The binder covers a patch of a YybH family protein from Hyphomicrobium where a helix, several strands and nearby loops present both hydrophobic and polar side chains. Nothing here was measured: all structures and outcomes are computed predictions.

Target sequence: MADFQDFAAQWDRLFNAGDLSKLETLYASGASVIPAGGAPAKGPSEIGKFFAGVRSNGLTRHEIAVKSLAERGDTVVATGTWALSGANSAGEAQAFGGNWVNVLGREGDAWKILLHTWN

Starting nanobody: QVQLVESGGGLVQAGGSLRLSCAASGSTSSIDRVGWYRQAPGKERELVAAILPRFGMRYYADSVKGRFTISRDNAKNTVYLQMNSLKPEDTAVYYCAASDKRRNVTYWGQGTQVTVSS

The two are predicted to dock like this:
């Protein structure tokens, strides 16, 4: 739990700073991001572009809360809630939120996201 | 050019349901946000629900959470608003709006009347 809280905080810091090239490094080479009802983004480069698109819509304030962890060998399934806010180009405030799931594995001693989805 | 056509409005008794449709046509490939707004007489237009389909994100105003559901038909350029447990205070003209971020423009439909009688 504690070391994954640090990982989640790192994800938030990188997204919120707009450092998407570093954010990509949190994902495994075969990773997928699956938005609710949308096309998957596959691999770190597409995933970075996906989140760049989110930020270009003015959604730049992200906050993760971790609610559960299930460890099985070298795999972790983590769940929690997310909130995302900002203003679009017309100045309208926007706030979104939901539940997320990450499946993580190890690459060496580092955790990497294998699958990231939300509702 | 993008054209939006709303449909599905009408008269319904309190507690009833309606499903609004927003059909988009024209150059829709850069539309990244679709919202439903409503305006009652003498009141300001308010955002009711929105969807950013590419990013899997949905918004609902507090007054409609749990009663309204926004969705998109992936096979069509159509966004729906399912309105359940309707109340007289939901009475308004409902407008669909689609935002094209690349062109920095928002397209609006003509509106559809929803009237909820007690």
């Amino acid at each position: 739990m504690a070391d994954f809280q640090d990982f989640a905080a790192q994800w938030d810091r990188l997204f919120n700073a707009g450092d998407l090239s570093k954010l990509e490094t949190l994902y495994a080479s075969g990773a997928s991001v699956i938005p609710a009802g949308g096309a998957p983004a596959k691999g770190p480069s597409e995933i970075g572009k996906f989140f760049a698109g989110v930020r270009s819509n003015g959604l730049t304030r992200h906050e993760i809360a971790v609610k559960s962890l299930a460890e099985r060998g070298d795999t972790v399934v983590a769940t929690g809630t997310w909130a995302l806010s900002g203003a679009n180009s017309a100045g309208e405030a926007q706030a979104f939120g939901g539940n997320w799931v990450n499946v993580l594995g190890r690459e060496g001693d580092a955790w990497k996201i294998l699958l990231h989805t939300w509702n | 050019q993008v054209q939006l056509v709303e449909s599905g409005g009408g008269l319904v008794q309190a507690g009833g349901s309606l499903r609004l449709s927003c059909a988009a046509s024209g150059s829709t490939s850069s539309i990244d946000r679709v919202g439903w707004y409503r305006q009652a007489p003498g009141k300001e237009r308010e955002l009711v629900a929105a969807i950013l389909p590419r990013f899997g994100m949905r918004y609902y105003a507090d007054s409609v959470k749990g009663r309204f559901t926004i969705s998109r038909d992936n096979a069509k350029n159509t966004v729906y608003l399912q309105m359940n447990s309707l109340k007289p205070e939901d009475t308004a003209v409902y407008y669909c709006a689609a935002s094209d971020k690349r062109r920095n423009v928002t397209y609006w439909g003509q509106g559809t009347q929803v009237t909820v009688s007690s």

Residues are numbered sequentially along each chain, without an antibody numbering scheme. Each step makes replacements in the working design, the best nanobody so far, and only improvements are carried forward.

Problem 1. What does G56L, in CDR2, do?

Solution. It is expected to hurt badly. The backbone of binder Gly56 hydrogen-bonds to target Trp118, and with leucine there the complex cannot be modelled reliably. The site may lack room for a side chain or need glycine's backbone freedom.

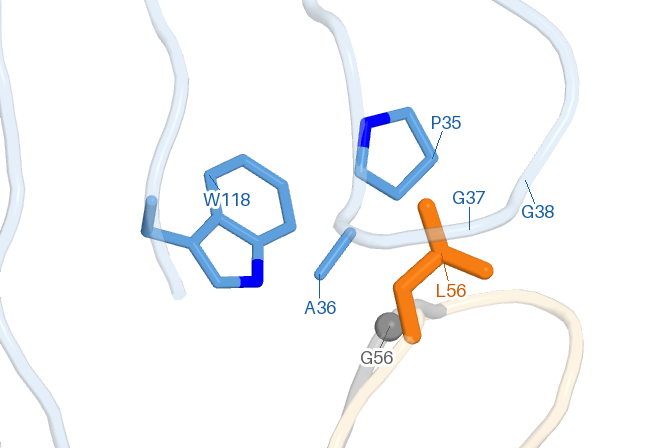
G56L, overlaid on the earlier pose near target Pro35, Ala36 and Trp118, with the old side chain gray, the new one orange and target residues blue. Here and below, any dashes link polar atoms that lie close in one sampled model; some don't hold up in repeat predictions, and the text doesn't count them.

Problem 2. How does D32Y/M57L, in CDR1 and CDR2, fare?

Solution. Predicted binding is essentially unchanged. Binder Tyr32 rests against target Asn57, which the aspartate only grazed, while binder Lys101 loses that contact. Binder Leu57 keeps methionine's contacts with target Trp82, Leu84 and Phe96 but misses Val54. Gains and losses may cancel.

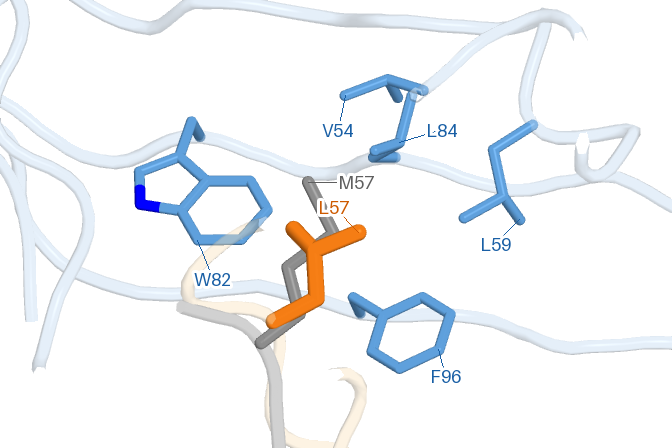
M57L beside target Val54, Trp82, Leu84 and Phe96.

Problem 3. What follows from F55I, in CDR2?

Solution. Predicted binding is greatly reduced. Binder Phe55 lies against Phe50, Gly53 and Val54 of the target helix, whereas the isoleucine variant has no dependable pose. A flat ring probably fits over the helix glycine better than a branched chain does.

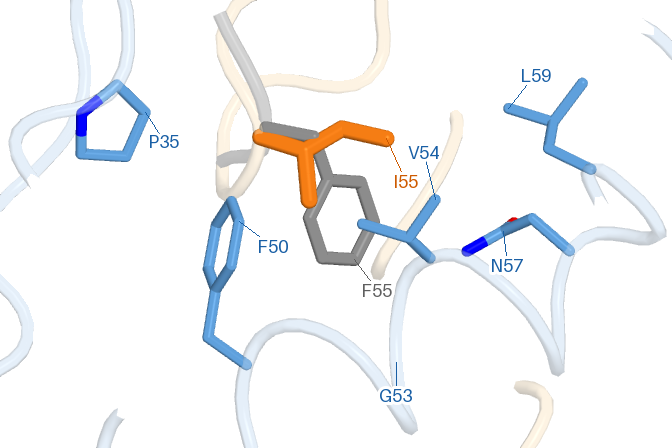
F55I near target Phe50, Gly53 and Val54.

Problem 4. What about F55L?

Solution. This is expected to hurt severely too. Leucine branches farther from the backbone than isoleucine, yet the binder's placement is again uncertain. Hydrophobicity alone seems insufficient against this helix.

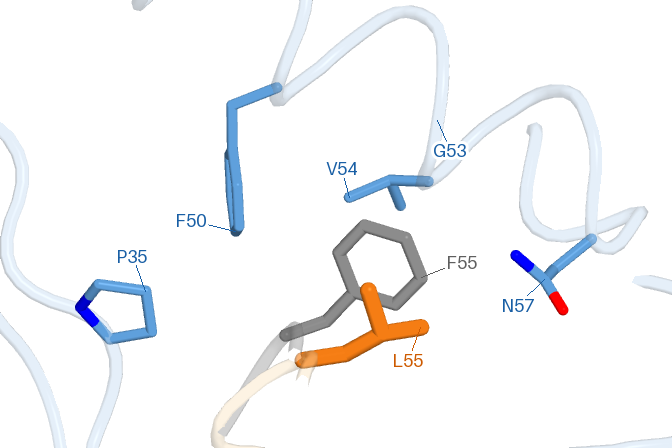
F55L near target Phe50, Gly53 and Val54.

Problem 5. What is the effect of M57Y/K101Q, in CDR2 and CDR3?

Solution. Predicted binding is improved, and this becomes the working design. Binder Tyr57 keeps methionine's contacts and also reaches target Leu59 and Trp118, plausibly filling this hydrophobic patch more fully. Binder Gln101 hydrogen-bonds to target Asn57, whereas lysine bonded to the backbone of target Ser56. Hydrogen bonds from binder Arg33 to target Gln94 and from binder Gly56 to target Trp118 disappear. Neither replacement can be credited alone.

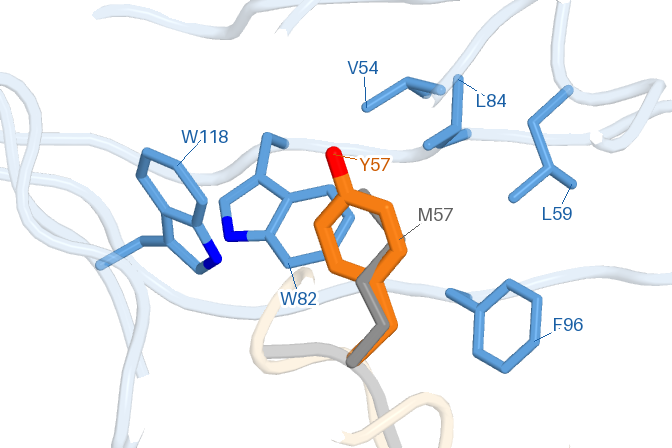
M57Y among target Val54, Leu59, Trp82, Leu84, Phe96 and Trp118.

Problem 6. How does P53V, in CDR2, fare?

Solution. Predicted binding is sharply reduced. Binder Pro53 only brushes target Ala36 and Gly38, yet valine leaves no trustworthy pose. Such light contacts do not explain the loss, so proline may be holding CDR2 in shape.

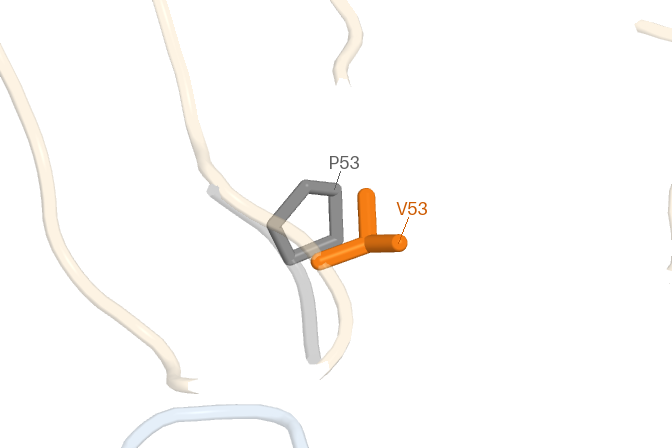
P53V, with no target residue close enough to draw.

Problem 7. What does Y57F/Y59L, both in CDR2, do?

Solution. The pair is expected to help, and is carried forward. Binder Phe57 touches the same target residues as tyrosine, and binder Leu59 keeps the contact with target Phe96. Binder Arg33 regains its hydrogen bond to target Gln94, and binder Asn74 forms one with the backbone of target Gly37. Shedding hydroxyls may suit this greasy surface, though the two effects cannot be separated.

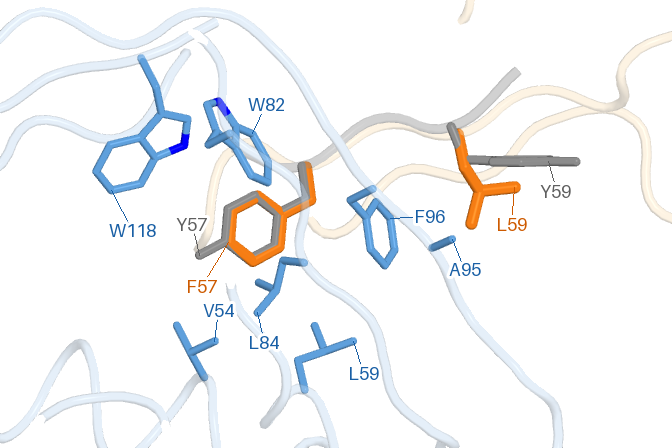
Y57F/Y59L beside target Trp82, Leu84, Phe96 and Trp118.

Problem 8. What happens with G56V?

Solution. A large loss of binding is predicted. Binder Gly56 now lightly touches target Pro35, Ala36 and Trp118, and valine, like leucine, yields no reliable complex. Even this smaller side chain appears to be too much.

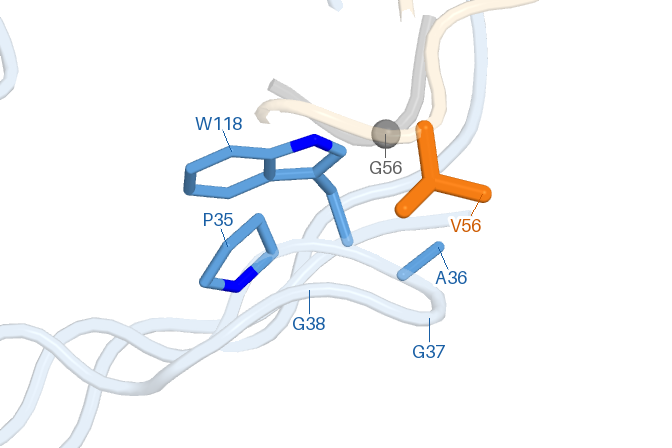
G56V, overlaid on the earlier pose near target Pro35, Ala36 and Trp118.

Problem 9. How does P53L/F55H fare?

Solution. It is expected to hurt greatly. In the working design, binder Pro53 skims the target loop, while binder Phe55 covers the helix and hydrogen-bonds through its backbone to target Trp118. The variant cannot be placed with confidence. Histidine is smaller and more polar than phenylalanine, but either replacement could be responsible.

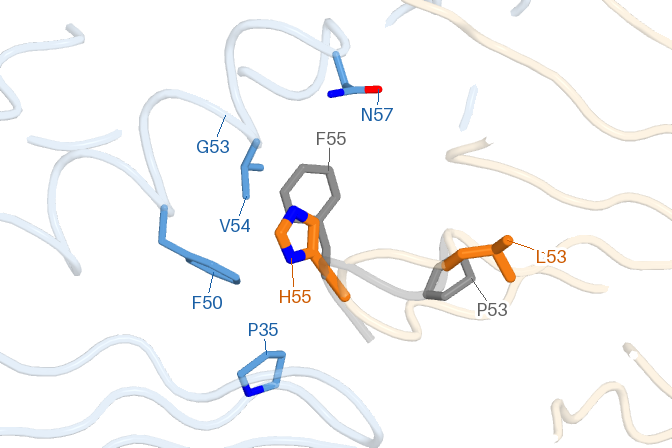
P53L/F55H, overlaid on the earlier pose near target Pro35, Phe50, Gly53 and Val54.

Problem 10. What follows from S99D, in CDR3?

Solution. Predicted binding is improved, so Asp99 joins the working design. Serine had no lasting contact, and aspartate only just reaches target Asn88 and Ser89. Elsewhere, binder Asp32 and Tyr37 gain hydrogen bonds to target Asn57 and Glu92 respectively, while binder Gln101 loses its bonds to target Asn88 and Ser89. The benefit may come indirectly, through this rearrangement.

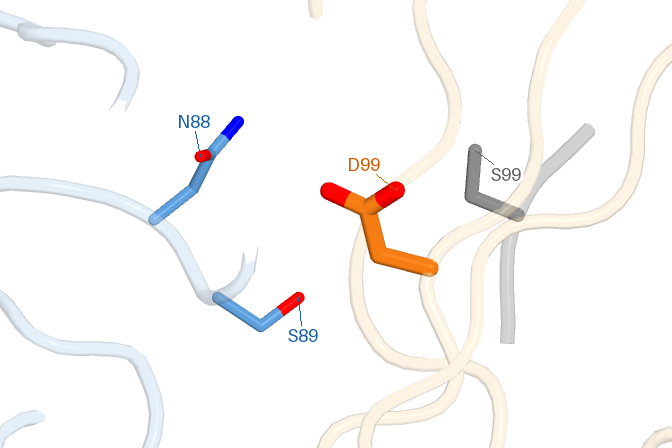
S99D beside target Asn88 and Ser89.

Problem 11. What does R58Y, in CDR2, do?

Solution. It is expected to make little difference. Binder Arg58 grazes target Phe96, and tyrosine adds only a faint touch on target Ala36. The position seems too peripheral for a ring to bury much surface.

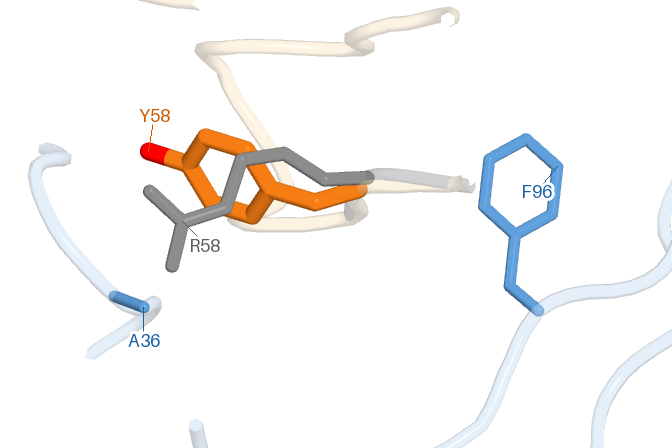
R58Y near target Ala36 and Phe96.

Problem 12. What is the effect of G56D?

Solution. Predicted binding is strongly reduced. The pose shifts, and binder Asp56 brushes target Ala36, Gly37 and Gly38, losing glycine's light contacts with Pro35 and Trp118. Some contacts form elsewhere, but the hydrogen bonds from binder Asp32 to target Asn57 and binder Tyr37 to target Glu92 break. Polar and hydrophobic side chains alike seem unwelcome here.

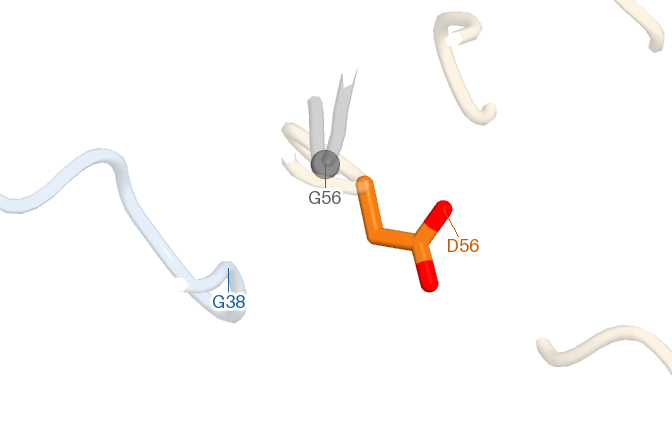
G56D near target Gly38, with the old binder overlaid on the new pose.

Problem 13. How does R54I/T106P, in CDR2 and CDR3, fare?

Solution. The combination is expected to hurt considerably. Binder Ile54 keeps arginine's light contacts with target Pro35 and Phe50 but misses Gly53 and Asn57. Binder Pro106 loses threonine's slight touch on target Ser89, and the hydrogen bonds of binder Asp32 and Tyr37 vanish. Shorter reach or a distorted CDR3 could be the cause.

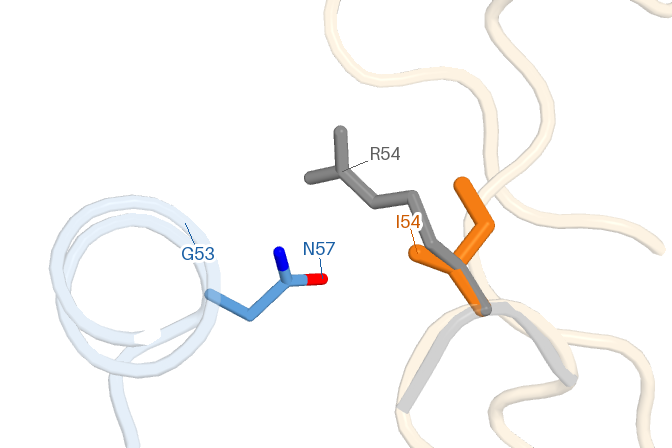
R54I near target Gly53 and Asn57.

Problem 14. What does P53L do alone?

Solution. Predicted binding is reduced. Binder Leu53 grazes target Gly38 but no longer Ala36. Binder Arg72 gains hydrogen bonds to that loop's backbone, while binder Asp32 and Arg33 lose theirs to target Asn57 and Gln94. The loss is milder than with valine, but again suggests a structural role for proline.

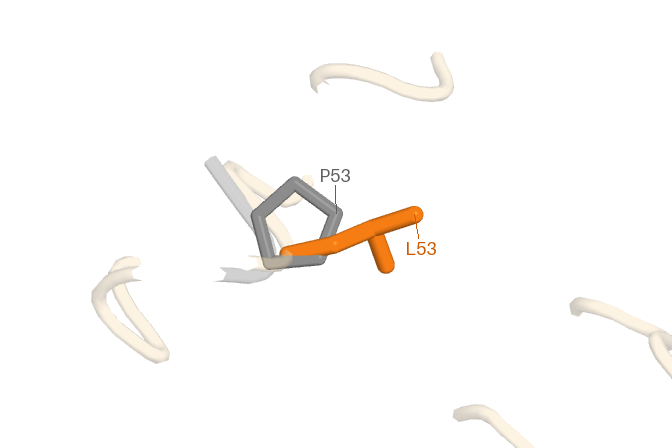
P53L, with no target residue near enough to be shown.

Problem 15. What follows from F55M/T106S?

Solution. Predicted binding falls steeply. Binder Met55 keeps target Phe50, Val54 and the backbone bond to Trp118, but trades Gly53 for Asn57. Binder Ser106 makes no lasting contact, and binder Asp32 and Tyr37 lose their hydrogen bonds. Losing the ring is a plausible cause, although serine may contribute.

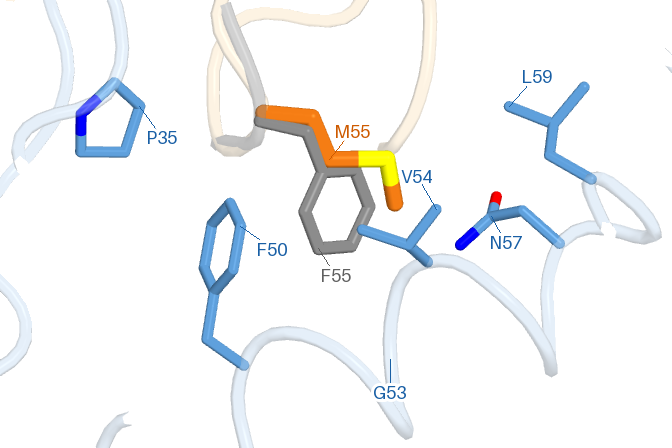
F55M beside target Phe50, Gly53, Val54 and Asn57.

Problem 16. How does T106I fare?

Solution. It is expected to help greatly, giving a new working design. Threonine only skimmed target Ser89, whereas binder Ile106 sits against Ser89 and Ala90. Binder Asp99 and Arg33 gain hydrogen bonds to the backbones of target Ser89 and Asn57 respectively, and binder Leu52 meets target Leu59. The larger nonpolar side chain probably steadies CDR3 against this loop.

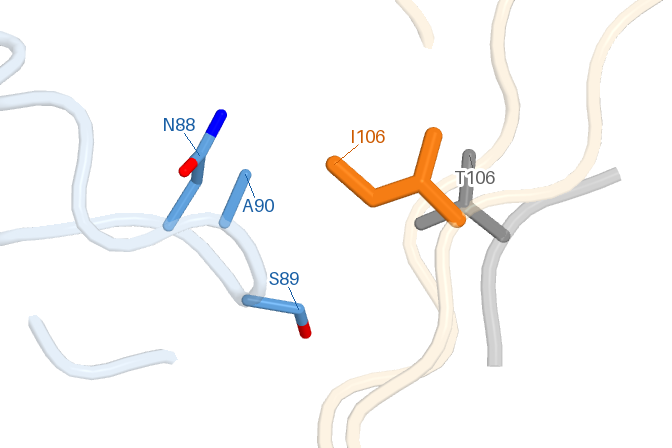
T106I beside target Asn88, Ser89 and Ala90.

Problem 17. What happens with D99S/Q101K, which restores two starting residues?

Solution. Predicted binding is much reduced. Binder Asp99 was hydrogen-bonded to both the backbone and side chain of target Ser89, and serine keeps no steady contact. Binder Gln101 lay against target Asn57 and Asn88, whereas lysine only brushes Ser56 and Asn57. Binder Asp32 and Arg33 also lose their bonds to target Asn57. The loss fits the earlier gain from aspartate, but lysine's share is unknown.

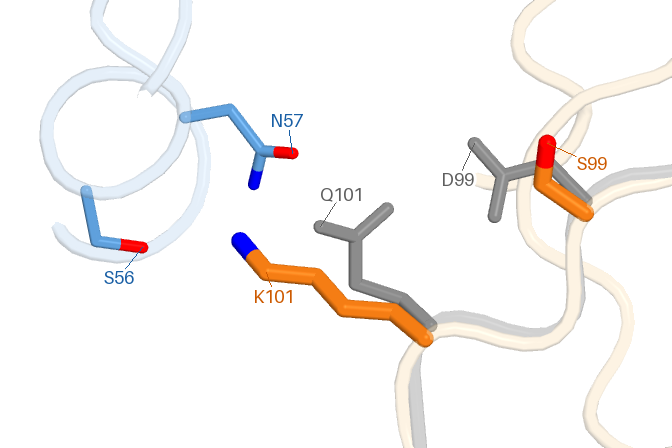
D99S/Q101K near target Ser56 and Asn57, with the old binder overlaid on the new pose.

The best design overall comes from step 16 and carries M57F/Y59L/S99D/K101Q/T106I. Its interface is modelled with confidence, and its predicted binding is far better than the starting nanobody's.

Final nanobody: QVQLVESGGGLVQAGGSLRLSCAASGSTSSIDRVGWYRQAPGKERELVAAILPRFGFRLYADSVKGRFTISRDNAKNTVYLQMNSLKPEDTAVYYCAADDQRRNVIYWGQGTQVTVSS

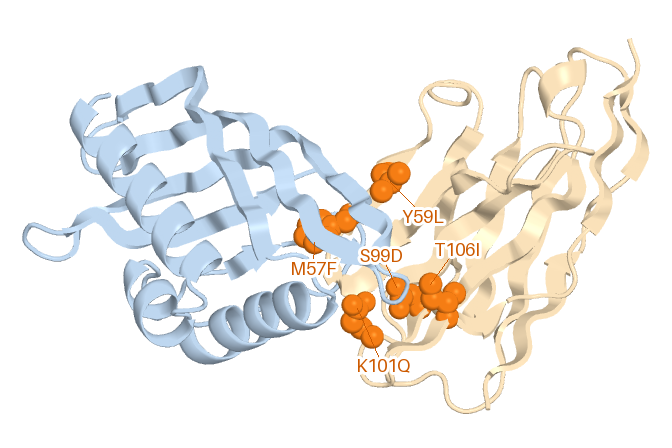
The final complex, with the target pale blue, the binder pale orange and side chains that differ from the start as orange spheres.

Against this target, the predictions favor a hydrophobic CDR2. Binder Phe55 covers target Phe50, Gly53 and Val54, while an aromatic ring at binder position 57 meets target Val54, Leu59, Trp82, Leu84, Phe96 and Trp118. Binder Leu52 and Leu59 add nonpolar contact with target Phe96.

At the target's Ser89 loop, they favor a hydrogen-bonding aspartate at binder position 99 and a hydrophobic isoleucine at 106. Binder Asp32, Arg33, Tyr37 and Gln101 supply polar partners for target Asn57, Asn88, Glu92 and Gln94, though none was tested alone.

They argue against adding a side chain at binder Gly56, replacing binder Pro53, or exchanging binder Phe55 for an aliphatic residue.